Client: This site on L-fucose mutarotase from Actinomycetes mixes greasy and charged surface: a helix carries aromatic rings among acids and arginines, beside a loop with proline, threonines and isoleucine. How does a minibinder cover the nonpolar parts while satisfying their polar neighbors?

The target is: MLLHTLLHPPLLAALAASGHGGQLLLADGNYPATTIRPPHAEVIHLNLSPGVVDIDTVLRGVLDTVPLESAVLMRSPDGAAVPAHDSYRALLGPGVEVTEAERFDFYDLVRSPSVATVVATADTRICANLLITIGVRTPST

The starting binder is: SMIADGLMEKIRELAAELYSMEDRGLQNTPEFLQAYEKVRAARRMLRRFAAENGVSPRLQRRIDKVLS

Folding the sequences together gives this model.
Amino acid sequence: MLLHTLLHPPLLAALAASGHGGQLLLADGNYPATTIRPPHAEVIHLNLSPGVVDIDTVLRGVLDTVPLESAVLMRSPDGAAVPAHDSYRALLGPGVEVTEAERFDFYDLVRSPSVATVVATADTRICANLLITIGVRTPST
Amino acid sequence: SMIADGLMEKIRELAAELYSMEDRGLQNTPEFLQAYEKVRAARRMLRRFAAENGVSPRLQRRIDKVLS
Repeated sequence: MLLHTLLHPPLLAALAASGHGGQLLLADGNYPATTIRPPHAEVIHLNLSPGVVDIDTVLRGVLDTVPLESAVLMRSPDGAAVPAHDSYRALLGPGVEVTEAERFDFYDLVRSPSVATVVATADTRICANLLITIGVRTPST
Repeated sequence: SMIADGLMEKIRELAAELYSMEDRGLQNTPEFLQAYEKVRAARRMLRRFAAENGVSPRLQRRIDKVLS
């Protein structure tokens, strides 16, 4: 067993193959992962049962593996607060630029050629989708 | 503007069709992707119209509400 937080071989391979500006969608359980994505994007299924696994779990593993520079949140239809977003902002920290997009604009962003991977999770939270962009690994703290 | 009003109405109709397909569990079908592409195209046309023609603040607020 690896001495690392993230163990999933397909996801580790996808992150290792990604460079600066490469993007991943961490999709909630309701996201149409087989249709609303670039045709060349790999779909990685991490949806065993409801909530197993959630996006917070995947994001923690990703943050231990690669630097992130930005993230896009899916805005709720009414502009209502999305509890998952508070968790993401806390995990990402102040160094990651966080923006919001309306549902159809979010879909457009996910269809970018830069999106190489869709991680289909079992997250049951509404509007919990998270689009992340890999940043630059710097040699200093 | 009659053009902007027509595009906003079209977007509402196309979005309603997409939401109906989701209620029926059809979001992972080629038909859903086609319905989404129609919404996307209509939204892009409305944005281009607003950018190219200069719209009143009142009309811009209506456009922003449809696109939000």

Consultant: We can compare candidates, each made from the best design so far and judged against it. Every structure and outcome here is a computed prediction, not a laboratory measurement. Residues are the binder's unless I assign them to the target.

Client: What does R40K do?

Consultant: It ranks lower. Arg40, on helix 2, packs against target Asp108 and forms a salt bridge with it, despite target Arg111 nearby. Lysine keeps the charge, yet this candidate cannot be placed reliably, suggesting that arginine's reach or forked tip matters.

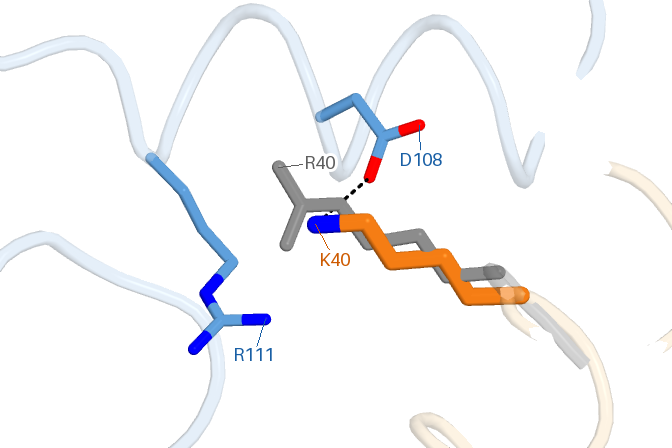
R40K near target Asp108 and Arg111, with the old side chain gray, the new one orange and target residues blue. Each close-up shows one of several predicted models, with close polar atoms joined by dashes; the discussion ignores those that don't recur across predictions.

Client: And A15P+R43E?

Consultant: Computed binding goes down sharply. Ala15 and Arg43 both touch target Phe104, and Arg43 pairs with target Glu102 and Asp105. No dependable arrangement emerges afterward. Proline may disrupt helix 1, and glutamate may repel those acids.

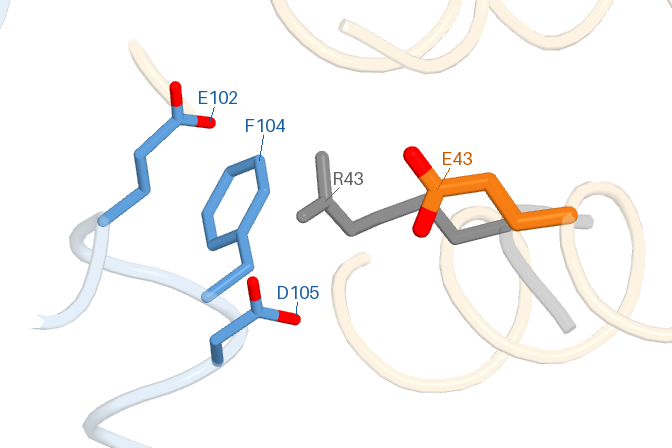
R43E beside target Glu102, Phe104 and Asp105.

Client: What about Q27S+F32H?

Consultant: The ranking is essentially unchanged. Loop residue Gln27 touches target Pro32 and makes a backbone hydrogen bond to target Thr35, while Phe32, on helix 2, covers target Pro32 and Ile36. Serine and histidine only graze those partners, so the contacts don't explain the tolerance. Neither is kept.

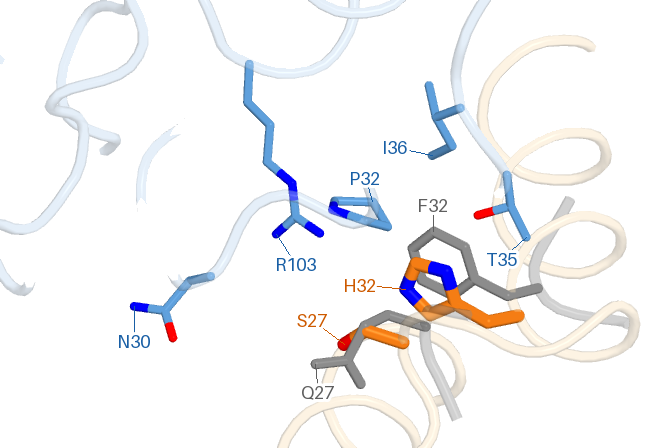
Q27S+F32H near target Pro32, Thr35 and Ile36.

Client: How does L18F+V39I fare?

Consultant: It ranks higher, and both substitutions carry forward. Leu18 on helix 1 and Val39 on helix 2 lie against target Phe104. Their replacements keep that contact, and Phe18 also reaches target Tyr107. Fuller nonpolar packing may help, though neither substitution can be credited alone.

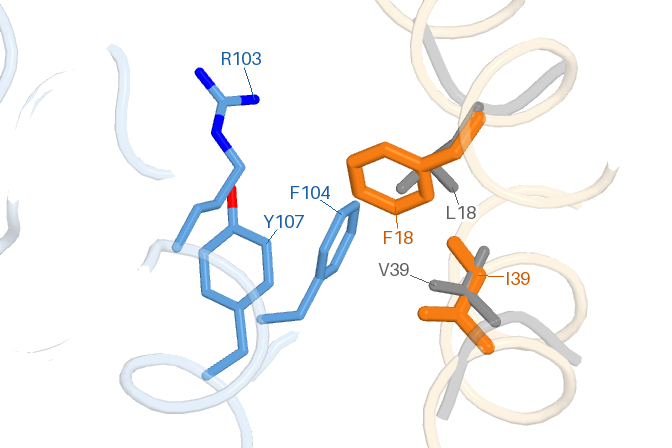
L18F+V39I with target Phe104 and Tyr107.

Client: What happens with A15F+Y19W+E22D?

Consultant: This helix 1 set is computed to be strongly unfavorable. Phe15 still meets target Phe104 and Asp22 still pairs with target Arg103, but Trp19 loses tyrosine's contact with target Phe104. Arg43 also loses target Glu102. The larger rings may shift the fit.

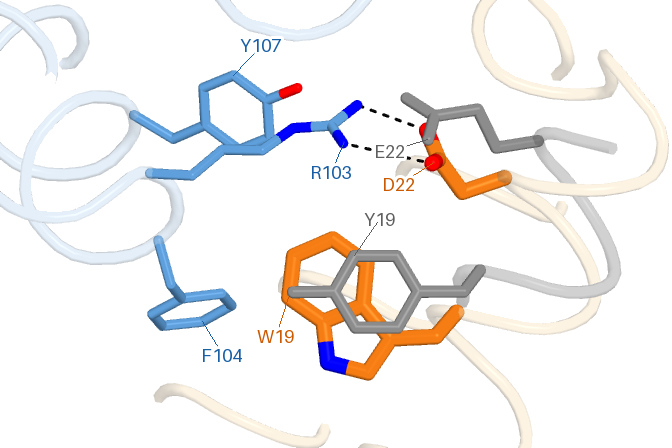
Y19W+E22D near target Arg103, Phe104 and Tyr107.

Client: And F32M+L33T+E37D?

Consultant: It ranks far lower. Met32 gives up phenylalanine's packing against target Pro32 and Ile36, and Thr33 only brushes target Thr35, where leucine rests. Asp37 retains the salt bridge to target Arg111. Thinner coverage of the target loop is a plausible cause.

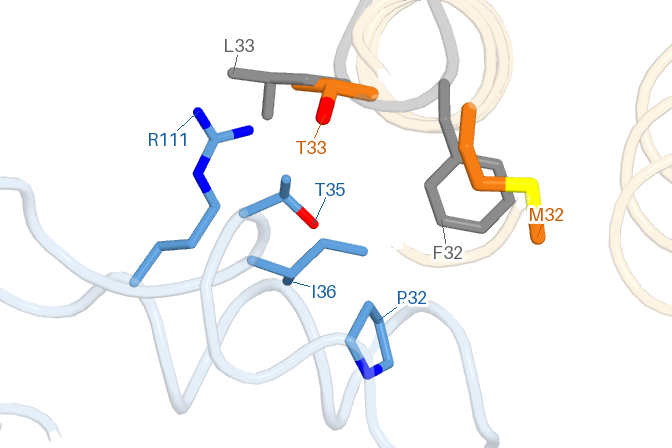
F32M+L33T beside target Pro32, Thr35 and Ile36.

Client: What of N28H+I39L+R43K?

Consultant: Computed binding goes down steeply. His28 preserves the loop's hydrogen bond to target Thr34 and adds contact with target Pro32, while Leu39 stays on target Phe104. Lys43, however, loses arginine's salt bridges to target Glu102 and Asp105, and Arg47 loses its bridge too. Positive charge alone may be insufficient here.

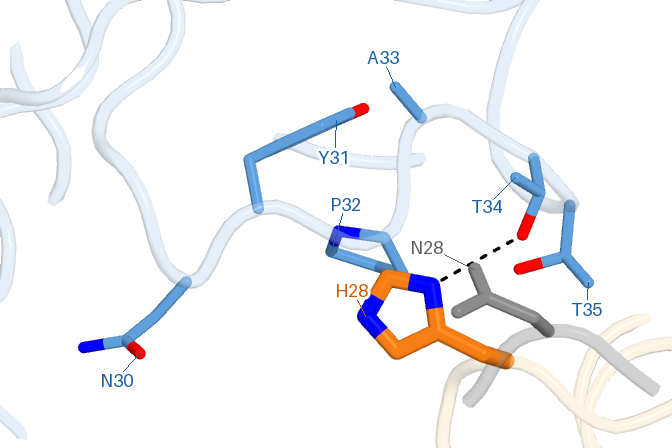
N28H near target Pro32 and Thr34.

Client: How about F18A+E22M+R44N?

Consultant: It is computed to be favorable and becomes the best design so far. Ala18 keeps target Phe104 but releases target Tyr107, which Phe32 now contacts in place of target Pro32. Met22 packs against target Arg103, replacing a salt bridge, and Tyr19 gains target Pro77. Position 44 has no steady partner either way. A smaller residue 18 may let its neighbors settle differently, but the effects aren't separated.

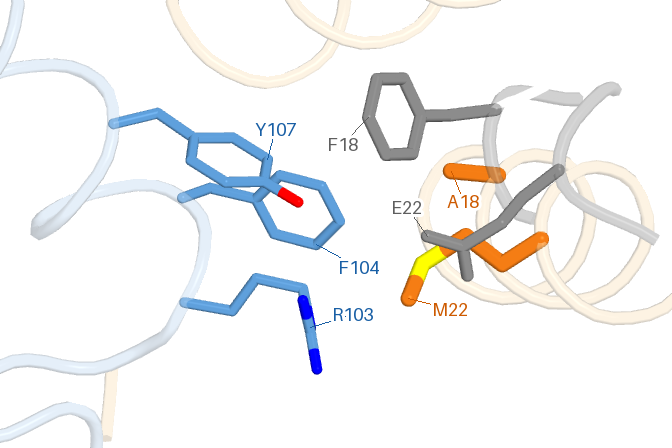
F18A+E22M with target Arg103, Phe104 and Tyr107.

Client: What does M22E+I39L+D64E give?

Consultant: It ranks much lower. Glu22 regains the salt bridge to target Arg103 and hydrogen-bonds to target Tyr107, but Phe32 leaves that ring and Tyr36 loses its hydrogen bond to target Arg111. Leu39 still touches target Phe104; position 64, on helix 3, remains unengaged. An added salt bridge evidently guarantees nothing.

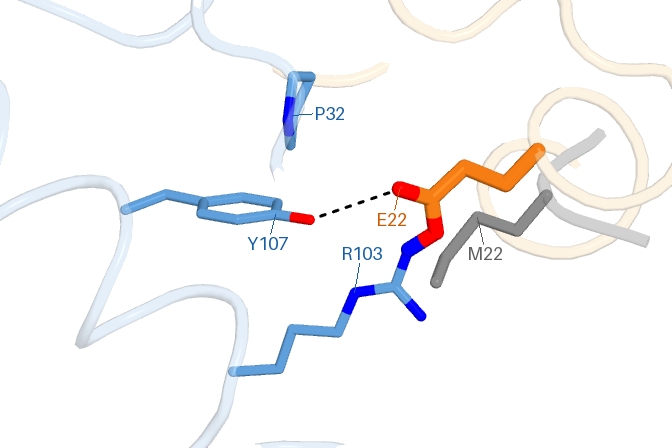
M22E beside target Arg103 and Tyr107.

Client: And N28S+I39L+L67I?

Consultant: That is computed to be very unfavorable. Asn28 hydrogen-bonds to both backbone and side chain of target Thr34, whereas serine, probably too short, merely skims the loop. Leu39 keeps target Phe104, and position 67 stays marginal. Any of these substitutions could contribute.

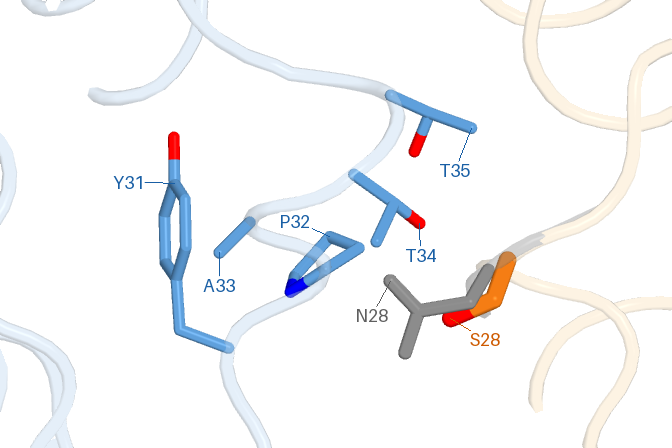
N28S near target Pro32, Thr34 and Thr35.

Client: What about F32M alone?

Consultant: Computed binding goes down greatly. Phe32 lies against target Ile36 and Tyr107; Met32 instead meets target Phe104, with the binder sitting differently. Since histidine is tolerated in an earlier candidate, a flat ring may matter more here than greasiness.

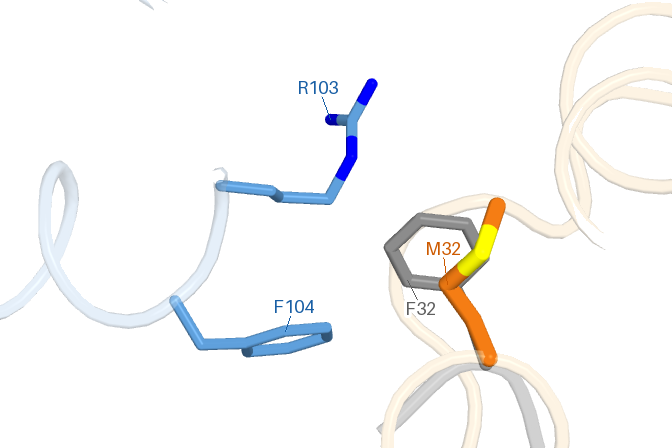
F32M with target Arg103 and Phe104, the old binder overlaid on the new placement.

Client: And N28D?

Consultant: It ranks about level and isn't adopted. Aspartate reproduces asparagine's packing against target Pro32 and Thr34 and its hydrogen bonds to the latter. Their similar shape seems to count for more than the difference in charge.

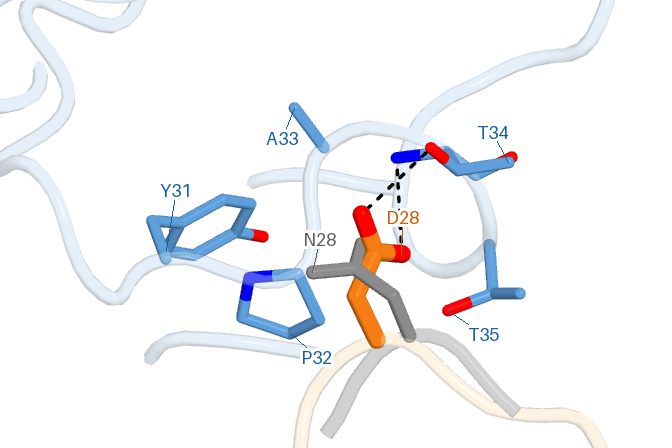
N28D beside target Pro32 and Thr34.

Client: How does L33F do?

Consultant: Computed binding goes up, so Phe33 stays. In this design Leu33 hardly reaches target Thr35 and Ile36, while phenylalanine rests against both. Its broader ring probably covers nonpolar surface that leucine leaves exposed.

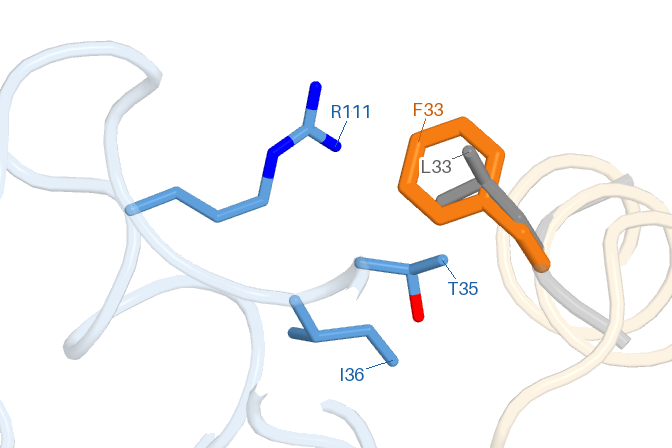
L33F with target Thr35 and Ile36.

Client: What about Y36F+R43F?

Consultant: It ranks far lower. Tyr36 nestles among target Ile36, Phe104, Tyr107 and Arg111, hydrogen-bonding to target Asp108 and Arg111, while Arg43 pairs with target Glu102 and Asp105. The candidate docks elsewhere, Phe36 meeting target Leu6 and Pro9, and Phe43 a cluster of target leucines. The lost polar groups probably help specify the site.

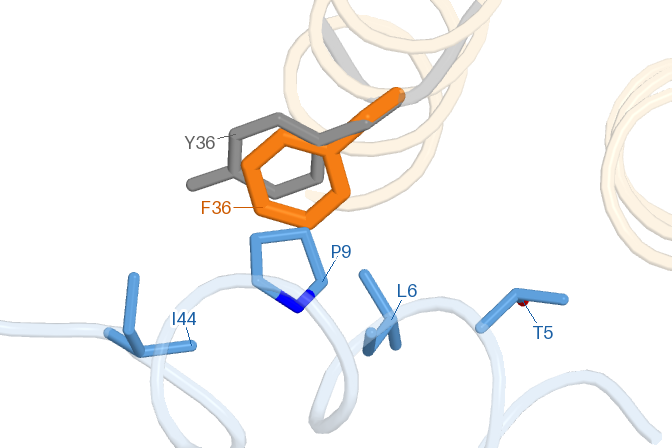
Y36F with target Leu6 and Pro9, the old binder overlaid on the new placement.

Client: And E37D+R47K+S68R?

Consultant: This combination is computed to be highly unfavorable. Asp37 loses glutamate's salt bridge to target Arg111. Lys47 keeps the bridge to target Asp105, and terminal Arg68 gains packing and a backbone hydrogen bond with target Arg75, which serine only grazes. The lost bridge may explain part of the drop.

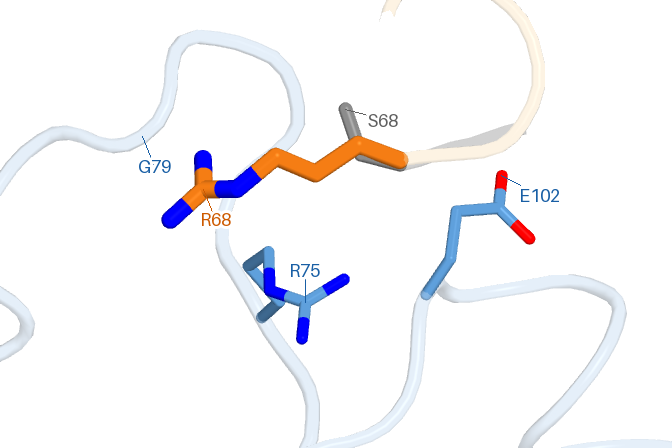
S68R near target Arg75 and Glu102.

Client: What comes of F32I+R43L+L67F?

Consultant: Computed binding goes down a long way. The substitutions remove the ring against target Ile36 and Tyr107 and the charge facing target Glu102 and Asp105, while enlarging peripheral Leu67 near those acids. Leucine presumably suits that acidic patch poorly, but no trustworthy placement is available to show new contacts.

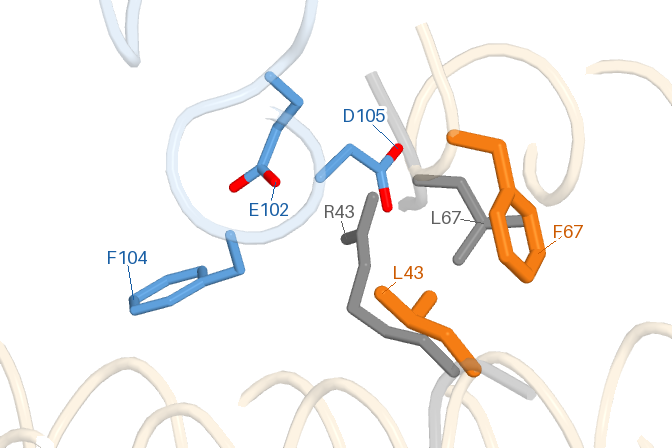
R43L+L67F overlaid on the earlier design's placement, near target Glu102, Phe104 and Asp105.

Client: How about N28D+I39L?

Consultant: It ranks lower. Asp28 keeps the hydrogen bonds to target Thr34 and Leu39 still meets target Phe104, though Tyr19 loses a hydrogen bond to target Arg103. Because N28D alone is neutral earlier, suspicion falls on leucine, whose branching may fit that ring less well.

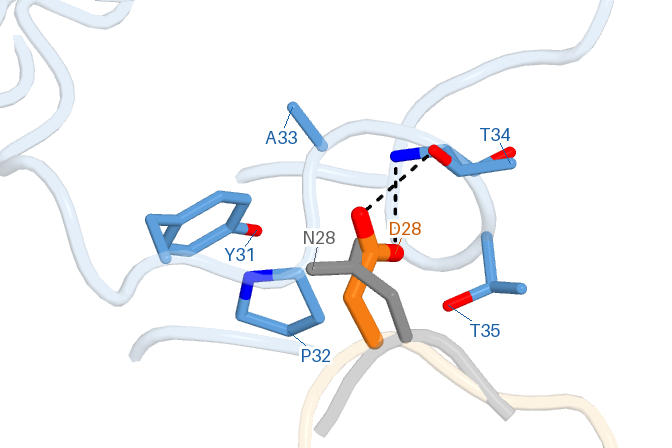
N28D near target Pro32, Thr34 and Thr35.

Client: And E37D by itself?

Consultant: It is computed to be unfavorable. Glu37 forms a salt bridge with target Arg111; aspartate, one carbon shorter, scarcely reaches it here. The drop is smaller than with E37D+R47K+S68R, suggesting an additional cost from those other substitutions.

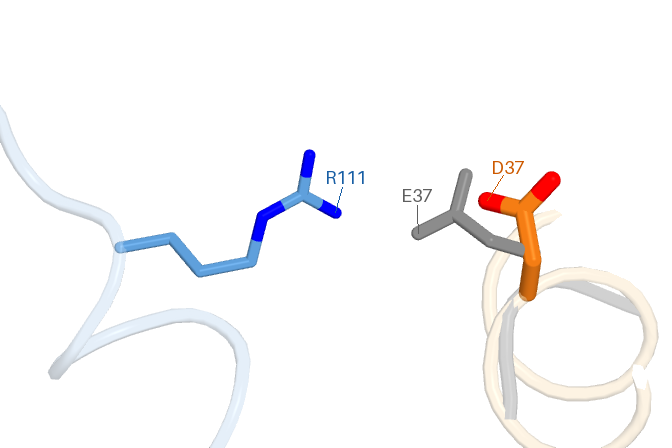
E37D beside target Arg111.

Client: What does M22F+Q27D+F33M do?

Consultant: It ranks much lower. Residue 22 moves from target Arg103 to target Asn30, Asp27 largely loses glutamine's contact with target Pro32, and Met33 keeps target Ile36 but drops target Thr35. Packing loosens in several places, so no single cause stands out.

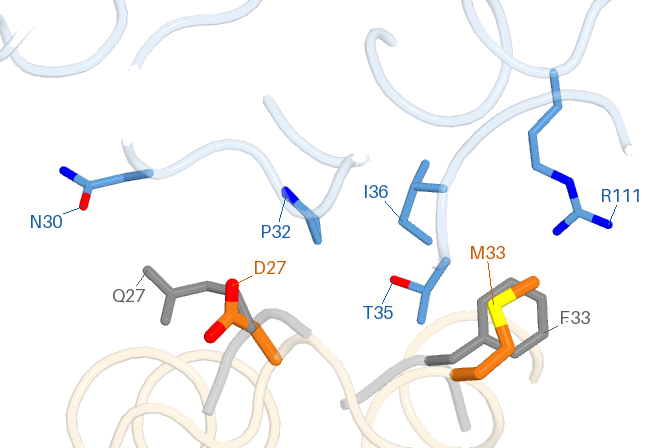
Q27D+F33M with target Asn30, Pro32, Thr35 and Ile36.

Client: Which design is best overall?

Consultant: The one from the L33F candidate, which ranks far higher than the start and differs from it by L18A+E22M+L33F+V39I+R44N.

Its sequence is: SMIADGLMEKIRELAAEAYSMMDRGLQNTPEFFQAYEKIRAARNMLRRFAAENGVSPRLQRRIDKVLS

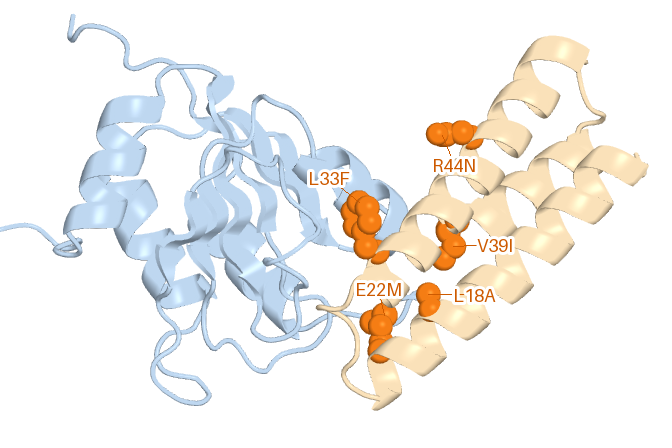
The final complex, target pale blue and binder pale orange, with side chains that differ from the start as orange spheres.

Client: So what does this target want from a binder?

Consultant: The predictions favor a nonpolar center with well-matched polar edges. Ala18, Tyr19 and Ile39 surround target Phe104, Met22 lies along target Arg103, and rings at 32 and 33 cover target Ile36 and its surroundings. Tyr36 supplies both a ring and hydrogen bonds.

At the edges, they favor Arg40 facing target Asp108, Arg43 facing target Glu102 and Asp105 with Arg47 alongside, glutamate at 37 for target Arg111, and asparagine or aspartate at 28 for target Thr34.

They disfavor several seemingly conservative swaps: lysine at 40, aspartate at 37, methionine at 32 and probably leucine at 39. Every candidate replacing Ala15 or Arg43 also ranks far lower, although always with other substitutions present.